A tryptophan on a helix is the most distinctive residue of this site, where it sits among loops, short stretches of strand and several acidic side chains. The target is immunity protein 8 of a polymorphic toxin system, possibly a single domain of it, and the binder is a nanobody. All the structures and binding effects described here are inferred by computation, and none has been observed.

Target sequence: MNAELKRLHSPDIYDLENYKPESPANFSFLLQAMIGPVGEDGEESFDIEVCTPKWIEENCAQDVVIIGSHYLIVREYNYKKIIESIRIFLLGCSGEDWGEVARKVSRLGLWEFEGYES

Starting nanobody: QVQLVESGGGLVQAGGSLRLSCAASGILISRVSMAWYRQDPGKQRALVARIEIKDTTQYDDSVKGRFTISRDNAKNTVHLQMNSLKPEDTAVYYCNARDFAIPGHYWGQGTQVTVSS

Predicted complex (target, then binder):
């Protein structure tokens, strides 16, 4: 079983494909990667924070250590490069069932079902 | 535990004003990014306004000049002043905190804003 990117969405950016940050080297937004099994219906959300190095420098407390899970660090906004990078990451996310695959994908983005209790 | 509690929602006539408040506990809002998001039924959440730790702000184009995000670090509270309200502003509004040291976002339960014509 293999993972595939079904679509990208952001609650911060209406139109990801045509997004133009006001400052090309200084932005951050929440990216929701909708990922599911290759050739099957269904998708789950994996939350990724897209940030530039300058944005992190200016907008994180100076005395904090950042645990770098679920970040996409970019020097500029490039929609196609983001898609390619996610797809390349997903090539390493295979397993016998979706639970195994999703746990591997969760290294890229915070899984919507991770930590949920009934 | 981090908790965000929204208040100040309700029913208002078009052209009116509301002030939303978000009381935070378990996190210092002076050290994190704070935001308001909205959600319409059957739709995904969308950013309305954000304020960074250095008080730099960002607004959705549809609310620029009408809404103002602010924070009171002493009370650990974030506000959204909503002026010149329109029926299309009707939604559930969520407070959000983003702490870059710890992955993820913290969300409140939401407060309903309803704008009648």
């Amino acid at each position: 079983m293999n993972a595939e990117l079904k679509r990208l969405h952001s609650p911060d950016i209406y139109d990801l494909e045509n997004y133009k940050p006001e400052s090309p080297a200084n932005f951050s937004f929440l990216l929701q990667a909708m990922i599911g099994p290759v050739g099957e219906d269904g998708e789950e959300s994996f939350d990724i924070e897209v940030c530039t190095p300058k944005w992190i420098e200016e907008n994180c407390a100076q005395d904090v250590v950042i645990i770098g899970s679920h970040y996409l660090i970019v020097r500029e906004y490039n929609y196609k490069k983001i898609i390619e990078s996610i797809r390349i990451f997903l090539l390493g996310c295979s397993g016998e069932d979706w639970g195994e695959v999703a746990r591997k994908v969760s290294r890229l983005g915070l899984w919507e079902f991770e930590g949920y209790e009934s | 535990q981090v908790q965000l509690v929204e208040s100040g929602g309700g029913l208002v006539q078009a052209g009116g004003s509301l002030r939303l408040s978000c009381a935070a506990s378990g996190i210092l809002i002076s050290r994190v990014s704070m935001a308001w998001y909205r959600q319409d039924p059957g739709k995904q959440r969308a950013l309305v306004a954000r304020i960074e730790i250095k008080d730099t702000t960002q607004y959705d184009d549809s609310v620029k000049g009408r809404f103002t995000i602010s924070r009171d670090n002493a009370k650990n509270t974030v506000h959204l002043q909503m002026n010149s309200l329109k029926p299309e502003d009707t939604a559930v509004y969520y407070c959000n905190a983003r702490d870059f040291a710890i992955p993820g976002h913290y969300w409140g339960q939401g407060t309903q804003v309803t704008v009648s014509s």

Numbering runs sequentially along each chain and follows no antibody scheme. In the starting model, the nanobody's framework meets the target's His9, Pro11 and Asp12, while CDR1 reaches Asp63 and CDR2 touches Asp12, Asn59 and Cys60. CDR3 lies across the target's Glu49, Trp55 and Tyr71. Each new design is compared with the working design, meaning the best so far, and every mutation is in the nanobody.

## Design 1: positions 31 and 103

With alanine in place of Arg31 and isoleucine in place of Pro103, the design comes out behind in the prediction. Arg31 in CDR1 had formed a salt bridge with the target's Asp63, and Pro103 in CDR3 had rested on its Ser69. Alanine cannot pair with an acid, but the model finds no reliable placement for this nanobody, and the two effects cannot be separated.

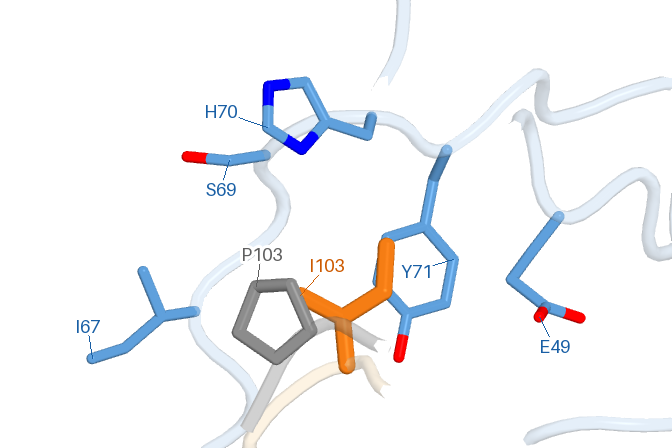
Isoleucine in place of Pro103 near the target's Ser69, His70 and Tyr71, with the old side chain gray, the new one orange and target residues blue. The close-ups each come from a single predicted structure, whose polar contacts are dashed; the text counts only contacts that most of the models share.

## Design 2: positions 58 and 100

Lysine in place of Gln58 and leucine in place of Phe100 leave predicted affinity about level. Position 58 in CDR2 makes no lasting contact either way. In CDR3, leucine keeps phenylalanine's packing on the target's Trp55 and Cys60 and its backbone hydrogen bond to Tyr71, but no longer packs on that tyrosine. The aromatic ring seems dispensable, though the starting design stays in place.

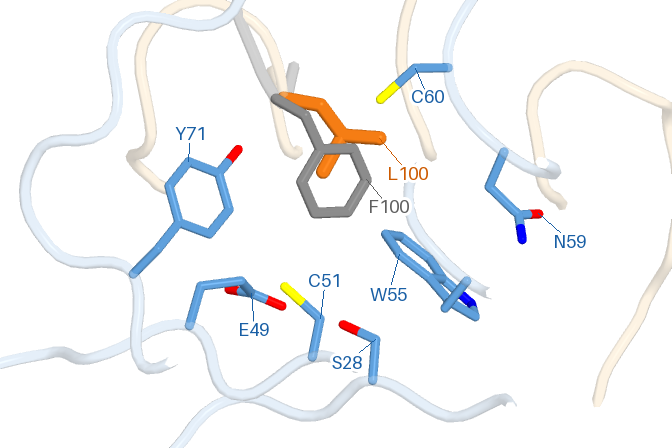
Leucine in place of Phe100, with the target's Trp55, Cys60 and Tyr71.

## Design 3: positions 53 and 98

Histidine in place of Ile53, together with valine in place of Arg98, is expected to reduce affinity sharply. Ile53 in CDR2 had packed on the target's Asn59 and Cys60, and Arg98 in CDR3 had made a salt bridge with its Glu49. The new complex is too uncertain to read, and losing either the nonpolar contact or the charge could contribute.

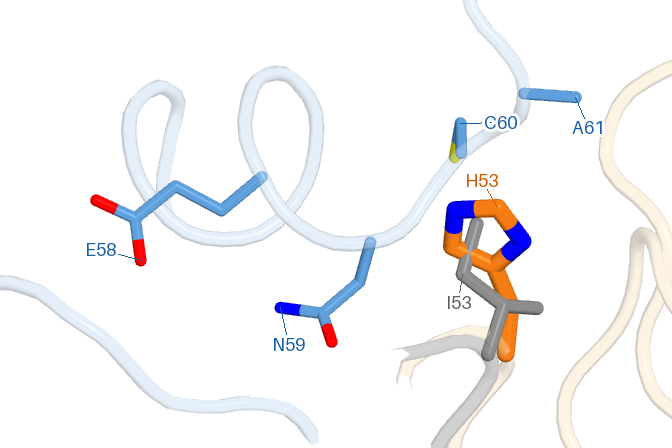
Histidine in place of Ile53, beside the target's Asn59 and Cys60.

## Design 4: positions 101 and 105

This design has arginine in place of Ala101 and asparagine in place of His105, and it comes out far behind in the prediction. In CDR3, Ala101 had touched the target's Val64, while His105 had packed on its Leu30 and hydrogen-bonded to Glu49. No dependable binding arrangement emerges. Arginine may suit the nonpolar surface poorly, and asparagine may be too short to replace the ring.

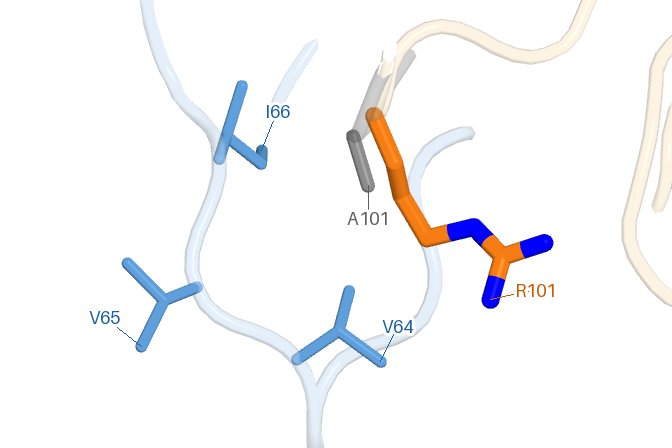
Arginine in place of Ala101, near the target's Val64, Val65 and Ile66.

## Design 5: position 101

Phenylalanine in place of Ala101 is expected to reduce affinity. The residue trades contact with the target's Val64 for packing on Val65 and Ile67, plus a backbone hydrogen bond with Ile67. Meanwhile the nanobody's Arg98 shifts its packing from the target's Glu49 to Trp55. Added contacts need not help, perhaps because a bulky side chain here displaces the rest of the loop.

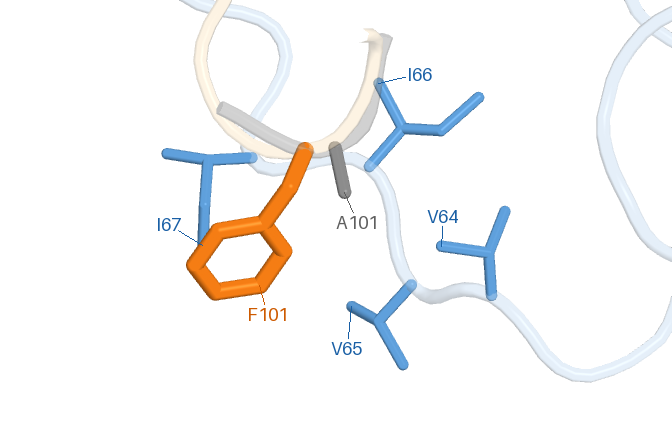
Phenylalanine in place of Ala101, along the target's Val64 to Ile67.

## Design 6: position 31

The prediction puts valine in place of Arg31 behind the working design. The salt bridge with the target's Asp63 disappears, and valine finds no steady partner. Since this mutation stands alone, the lost charge pair is the likely cause.

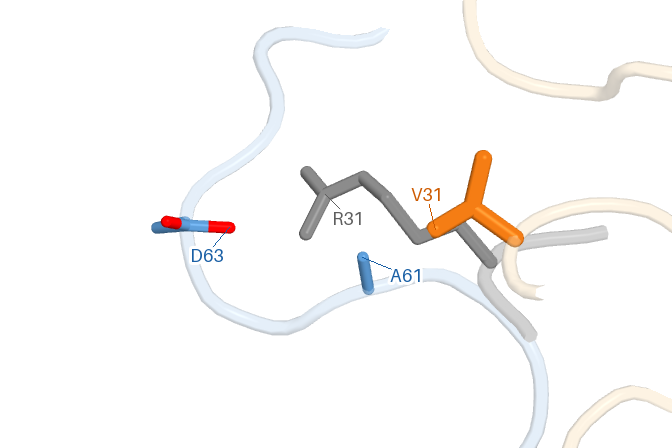
Valine in place of Arg31, with the target's Ala61 and Asp63.

## Design 7: position 31

Serine in place of Arg31 also comes out behind in the prediction. It too loses the target's Asp63, and new packing between the nanobody's Lys54 and the target's Glu58 does not compensate. Polarity alone seems insufficient without arginine's reach and charge.

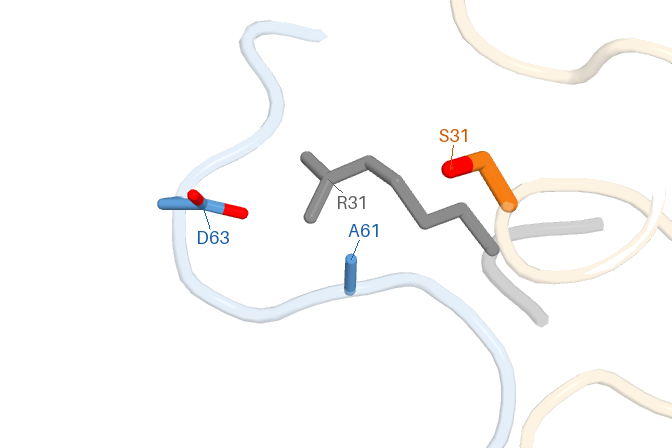
Serine in place of Arg31, with the target's Ala61 and Asp63.

## Design 8: position 98

With isoleucine in place of Arg98, affinity is expected to fall. Isoleucine still packs on the target's Glu49 but cannot form the salt bridge. This suggests that arginine's charged tip contributes something that hydrocarbon packing cannot replace.

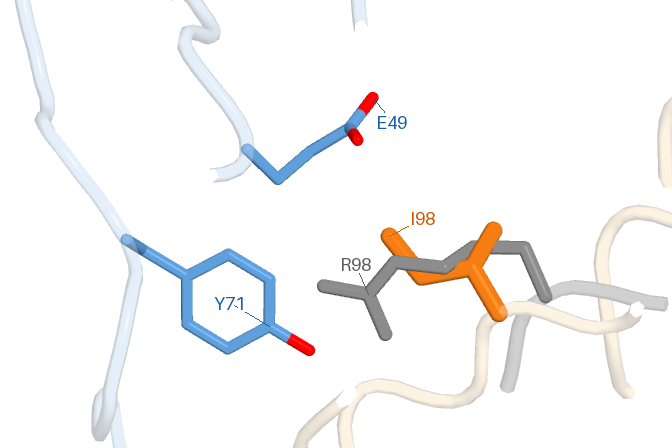
Isoleucine in place of Arg98, near the target's Glu49 and Tyr71.

## Design 9: positions 50 and 98

Combining isoleucine in place of Arg50 with isoleucine in place of Arg98 sends the design far behind in the prediction. The arginines had paired with the target's Asp12 and Glu49, respectively, and without them the model cannot settle the nanobody on the target. The drop exceeds that of Design 8, suggesting that Arg50 in CDR2 matters too.

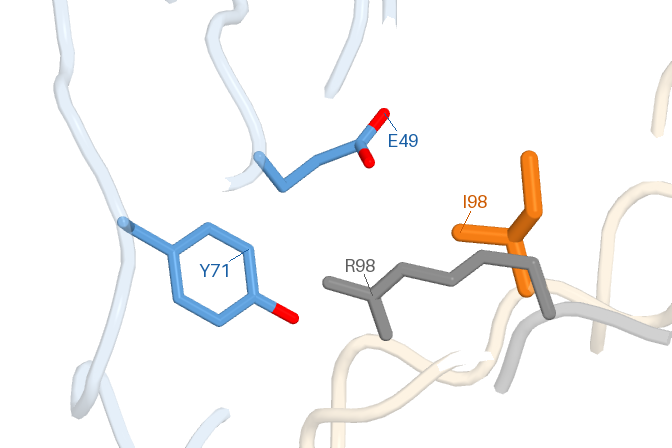
Isoleucine in place of Arg98, shown with the target's Glu49 and Tyr71.

## Design 10: position 100

Proline in place of Phe100 is expected to enhance affinity, and this becomes the working design. Proline keeps the packing on the target's Cys60 and the backbone hydrogen bond to Tyr71, while giving up packing on Trp55 and Tyr71. The nanobody's Ala101 also eases off the target's Val64. The contacts do not explain the gain, but proline may hold the backbone in a suitable shape, which neither phenylalanine nor leucine would enforce.

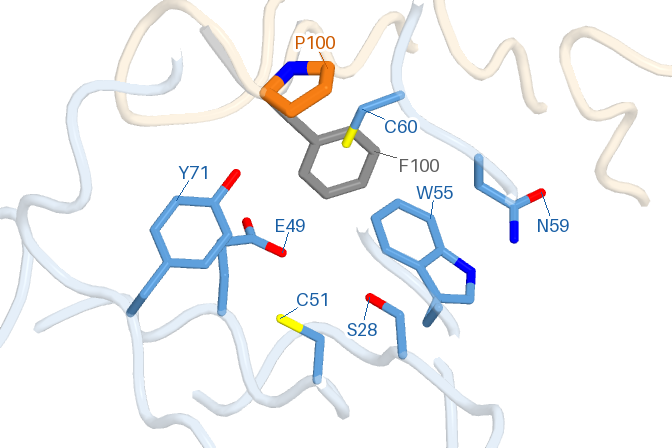
Proline in place of Phe100, with the target's Trp55, Cys60 and Tyr71.

## Design 11: positions 101 and 105

A large reduction in affinity is expected from tryptophan in place of Ala101 and valine in place of His105. Ala101 had only grazed the target's Val64 to Ile67, while His105 had engaged its Leu30 and Glu49. The resulting placement is unreliable. Crowding at 101 and the loss of hydrogen bonding at 105 are both plausible causes.

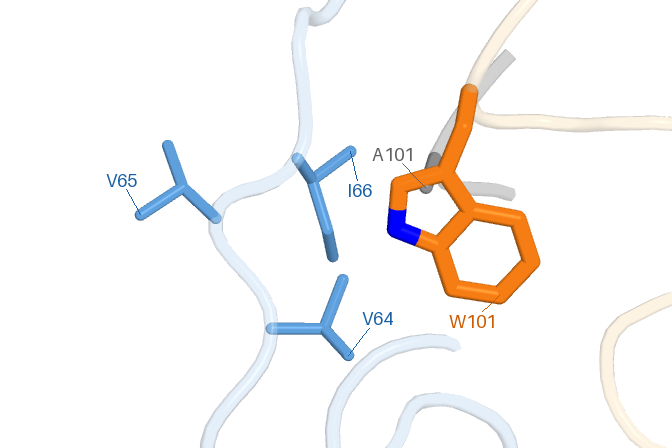
Tryptophan in place of Ala101, near the target's Val64, Val65 and Ile66.

## Design 12: position 104

Serine in place of Gly104 comes out about even in the prediction and is not kept. Glycine had brushed the target's Leu110, and serine holds no steady contact. Nearby in CDR3, Ala101 gains a backbone hydrogen bond with the target's Ile67 and Pro103 packs on its Tyr71, to no clear benefit.

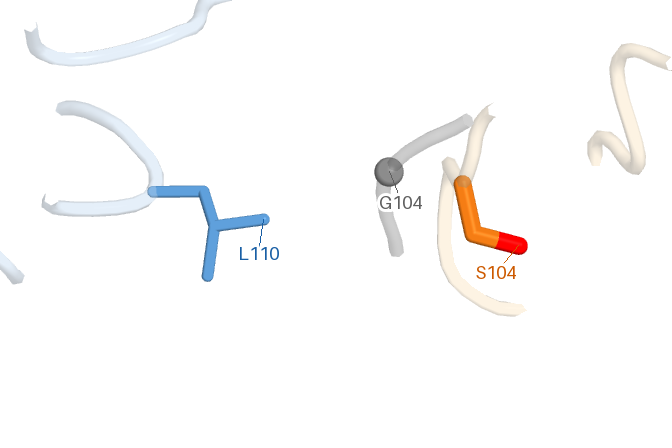
Serine in place of Gly104, near the target's Leu110.

## Design 13: positions 103 and 104

With alanine in place of Pro103 and arginine in place of Gly104, the design comes out ahead in the prediction, and both mutations are carried forward. The old residues had only skimmed the surface. Now alanine packs on the target's His70 and Tyr71, and arginine on its Leu110, probably through the hydrocarbon part of the side chain. The nanobody's Ala101 and Ile102 also engage the target's Ile67. The whole loop seems better seated, though neither mutation can take sole credit.

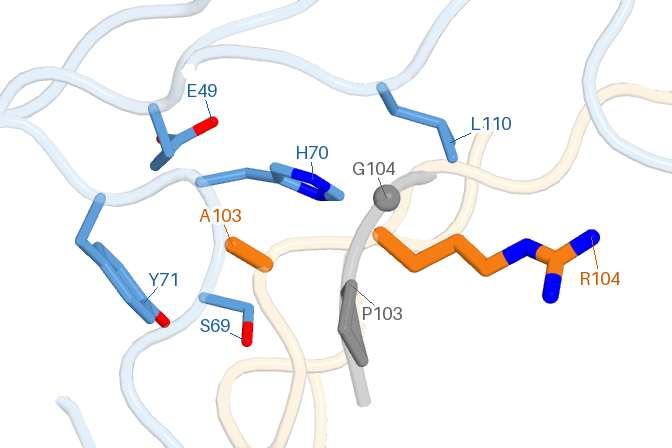
Alanine in place of Pro103 and arginine in place of Gly104, with the target's His70, Tyr71 and Leu110.

## Design 14: positions 52 and 54

Aspartate in place of Glu52 and arginine in place of Lys54 are together expected to reduce affinity. In CDR2, position 52 stays marginal near the target's Asn59, and arginine loses lysine's hydrogen bond to the backbone of the target's Glu58. The nanobody's Arg98 also stops packing on the target's Glu49. Preserving charge does not guarantee preserving geometry.

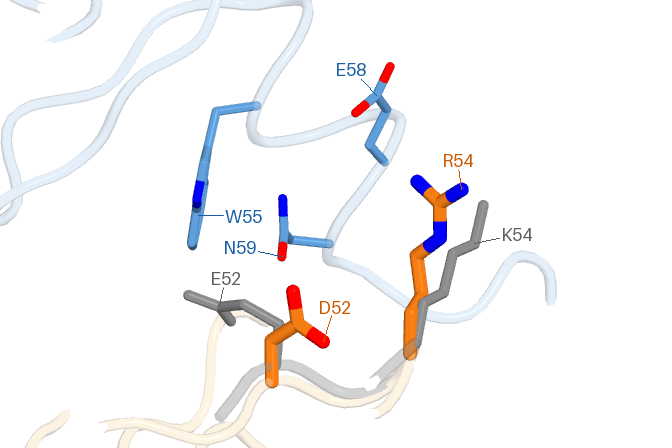
Aspartate in place of Glu52 and arginine in place of Lys54, with the target's Trp55, Glu58 and Asn59.

## Design 15: positions 101 and 103

Methionine in place of Ala101 and histidine in place of Ala103 come out far behind in the prediction. Methionine adds packing on the target's Ile67. Histidine keeps contact with the target's His70 and Tyr71 and reaches Asp47, Ile48 and Glu49. However, the nanobody's Ile102 and Arg104 lose their packing on the target's Ile67 and Leu110, so the larger side chains may be prying their neighbors away.

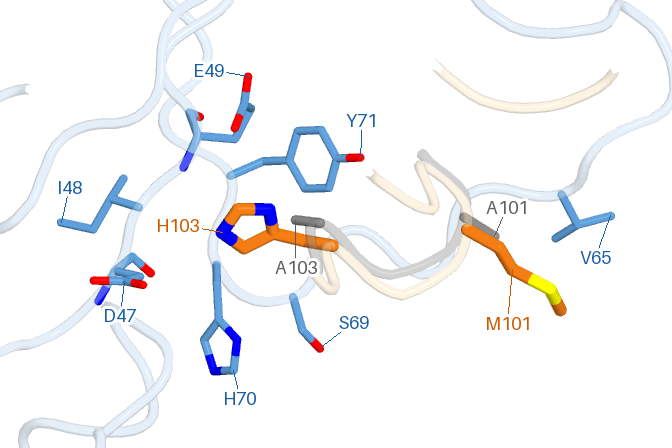
Methionine in place of Ala101 and histidine in place of Ala103, with the target's Asp47 to Glu49, Val65, His70 and Tyr71.

## Design 16: positions 33 and 99

Glycine in place of Ser33 and glutamate in place of Asp99 are expected to enhance affinity, and both join the working design. Ser33 in CDR1 had grazed the target's Trp55, and Asp99 in CDR3 its Tyr71. Neither replacement makes steady contact, so the benefit is probably indirect. The nanobody's Glu52 now packs on the target's Asn59, Pro100 packs on Val64, and Ala101 makes a backbone hydrogen bond with Gly68. These gains appear to outweigh hydrogen bonds lost from the nanobody's Lys54 and Arg98.

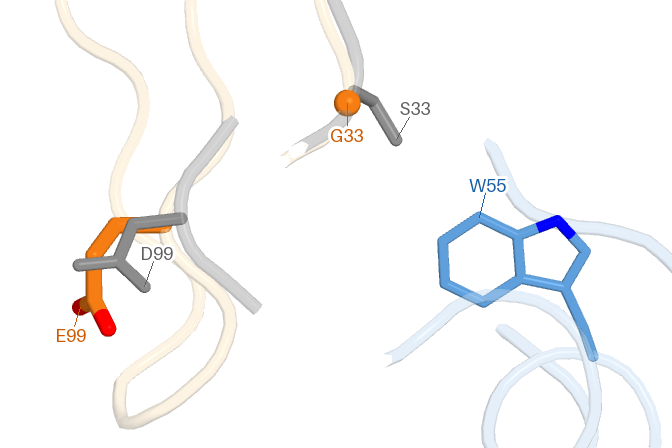
Glycine in place of Ser33 and glutamate in place of Asp99, near the target's Trp55.

## Design 17: positions 50 and 54

The prediction places tyrosine in place of Arg50, paired with arginine in place of Lys54, far behind. Tyrosine loses the salt bridge with the target's Asp12, while position 54 remains barely in contact with its Glu58. The nanobody shifts, and its Glu52 and Ile53 lose packing along the target's Asn59 to Ala61. The missing salt bridge is the likelier cause, although Arg54 also appeared in Design 14.

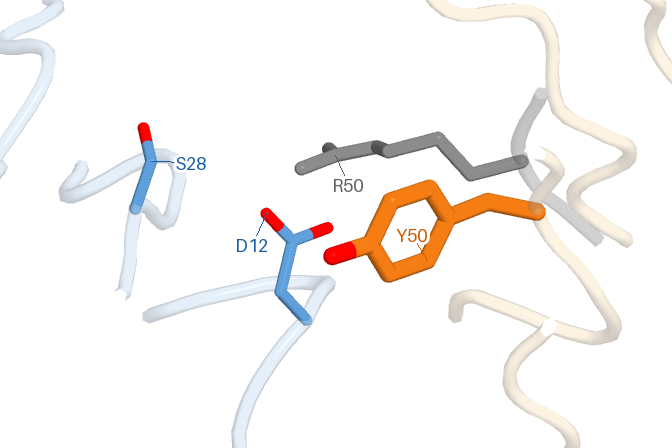
Tyrosine in place of Arg50, with the target's Asp12 and Ser28.

## Design 18: position 105

Tyrosine in place of His105 is expected to reduce affinity. It keeps histidine's packing on the target's Leu30 and hydrogen bond to Glu49, and adds packing on that glutamate. The contacts offer no explanation for the loss.

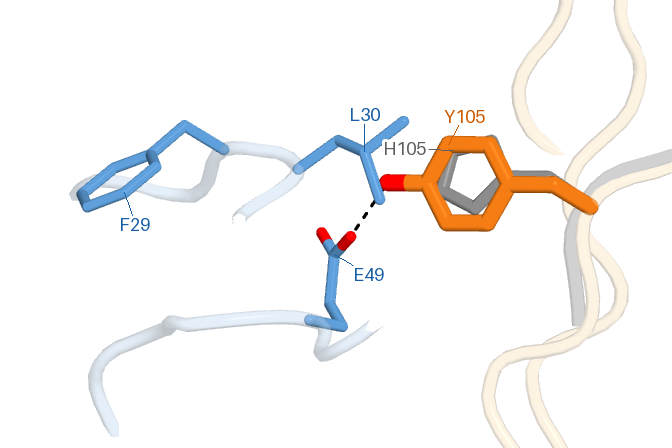
Tyrosine in place of His105, with the target's Leu30 and Glu49.

## What the target asks of a binder

Design 16 is the best overall. It comes out far ahead of the start in the prediction, with a confidently modelled interface, and carries Gly33, Glu99, Pro100, Ala103 and Arg104.

Its sequence: QVQLVESGGGLVQAGGSLRLSCAASGILISRVGMAWYRQDPGKQRALVARIEIKDTTQYDDSVKGRFTISRDNAKNTVHLQMNSLKPEDTAVYYCNAREPAIARHYWGQGTQVTVSS

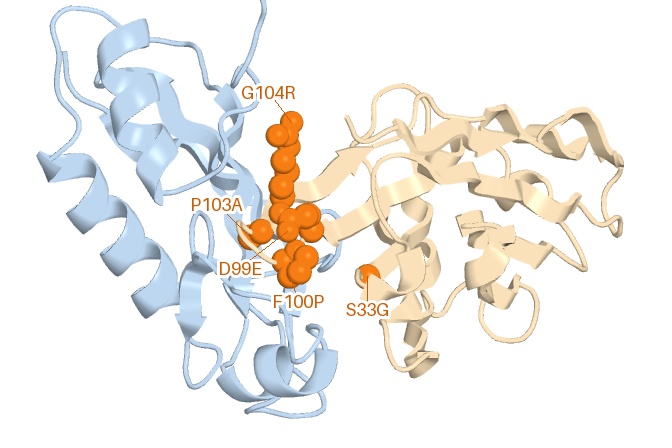
The whole final complex, with the target pale blue, the nanobody pale orange and the side chains that differ from the start as orange spheres.

The predictions favor arginines facing the target's acids: Arg31 for Asp63, Arg50 for Asp12, and Arg98 beside Glu49, although in the best design that last contact is packing rather than a salt bridge. Histidine at 105 is preferred against the target's Leu30 and Glu49. The nanobody's Ile53 packs along the target's Asn59 to Ala61, and its framework residues Tyr37, Gln44 and Leu47, never varied, hold the region from His9 to Asp12.

In CDR3, the predictions favor proline at 100 and alanine at 101 and 103, with the loop's backbone hydrogen-bonded to the target between Ile67 and Tyr71. Ala103 is supported as a pair with Arg104, which covers the target's Leu110, and Gly33 as a pair with Glu99. The changes to avoid are neutral replacements for the three acid-facing arginines and bulky side chains at 101, and probably at 103, even when they add contacts.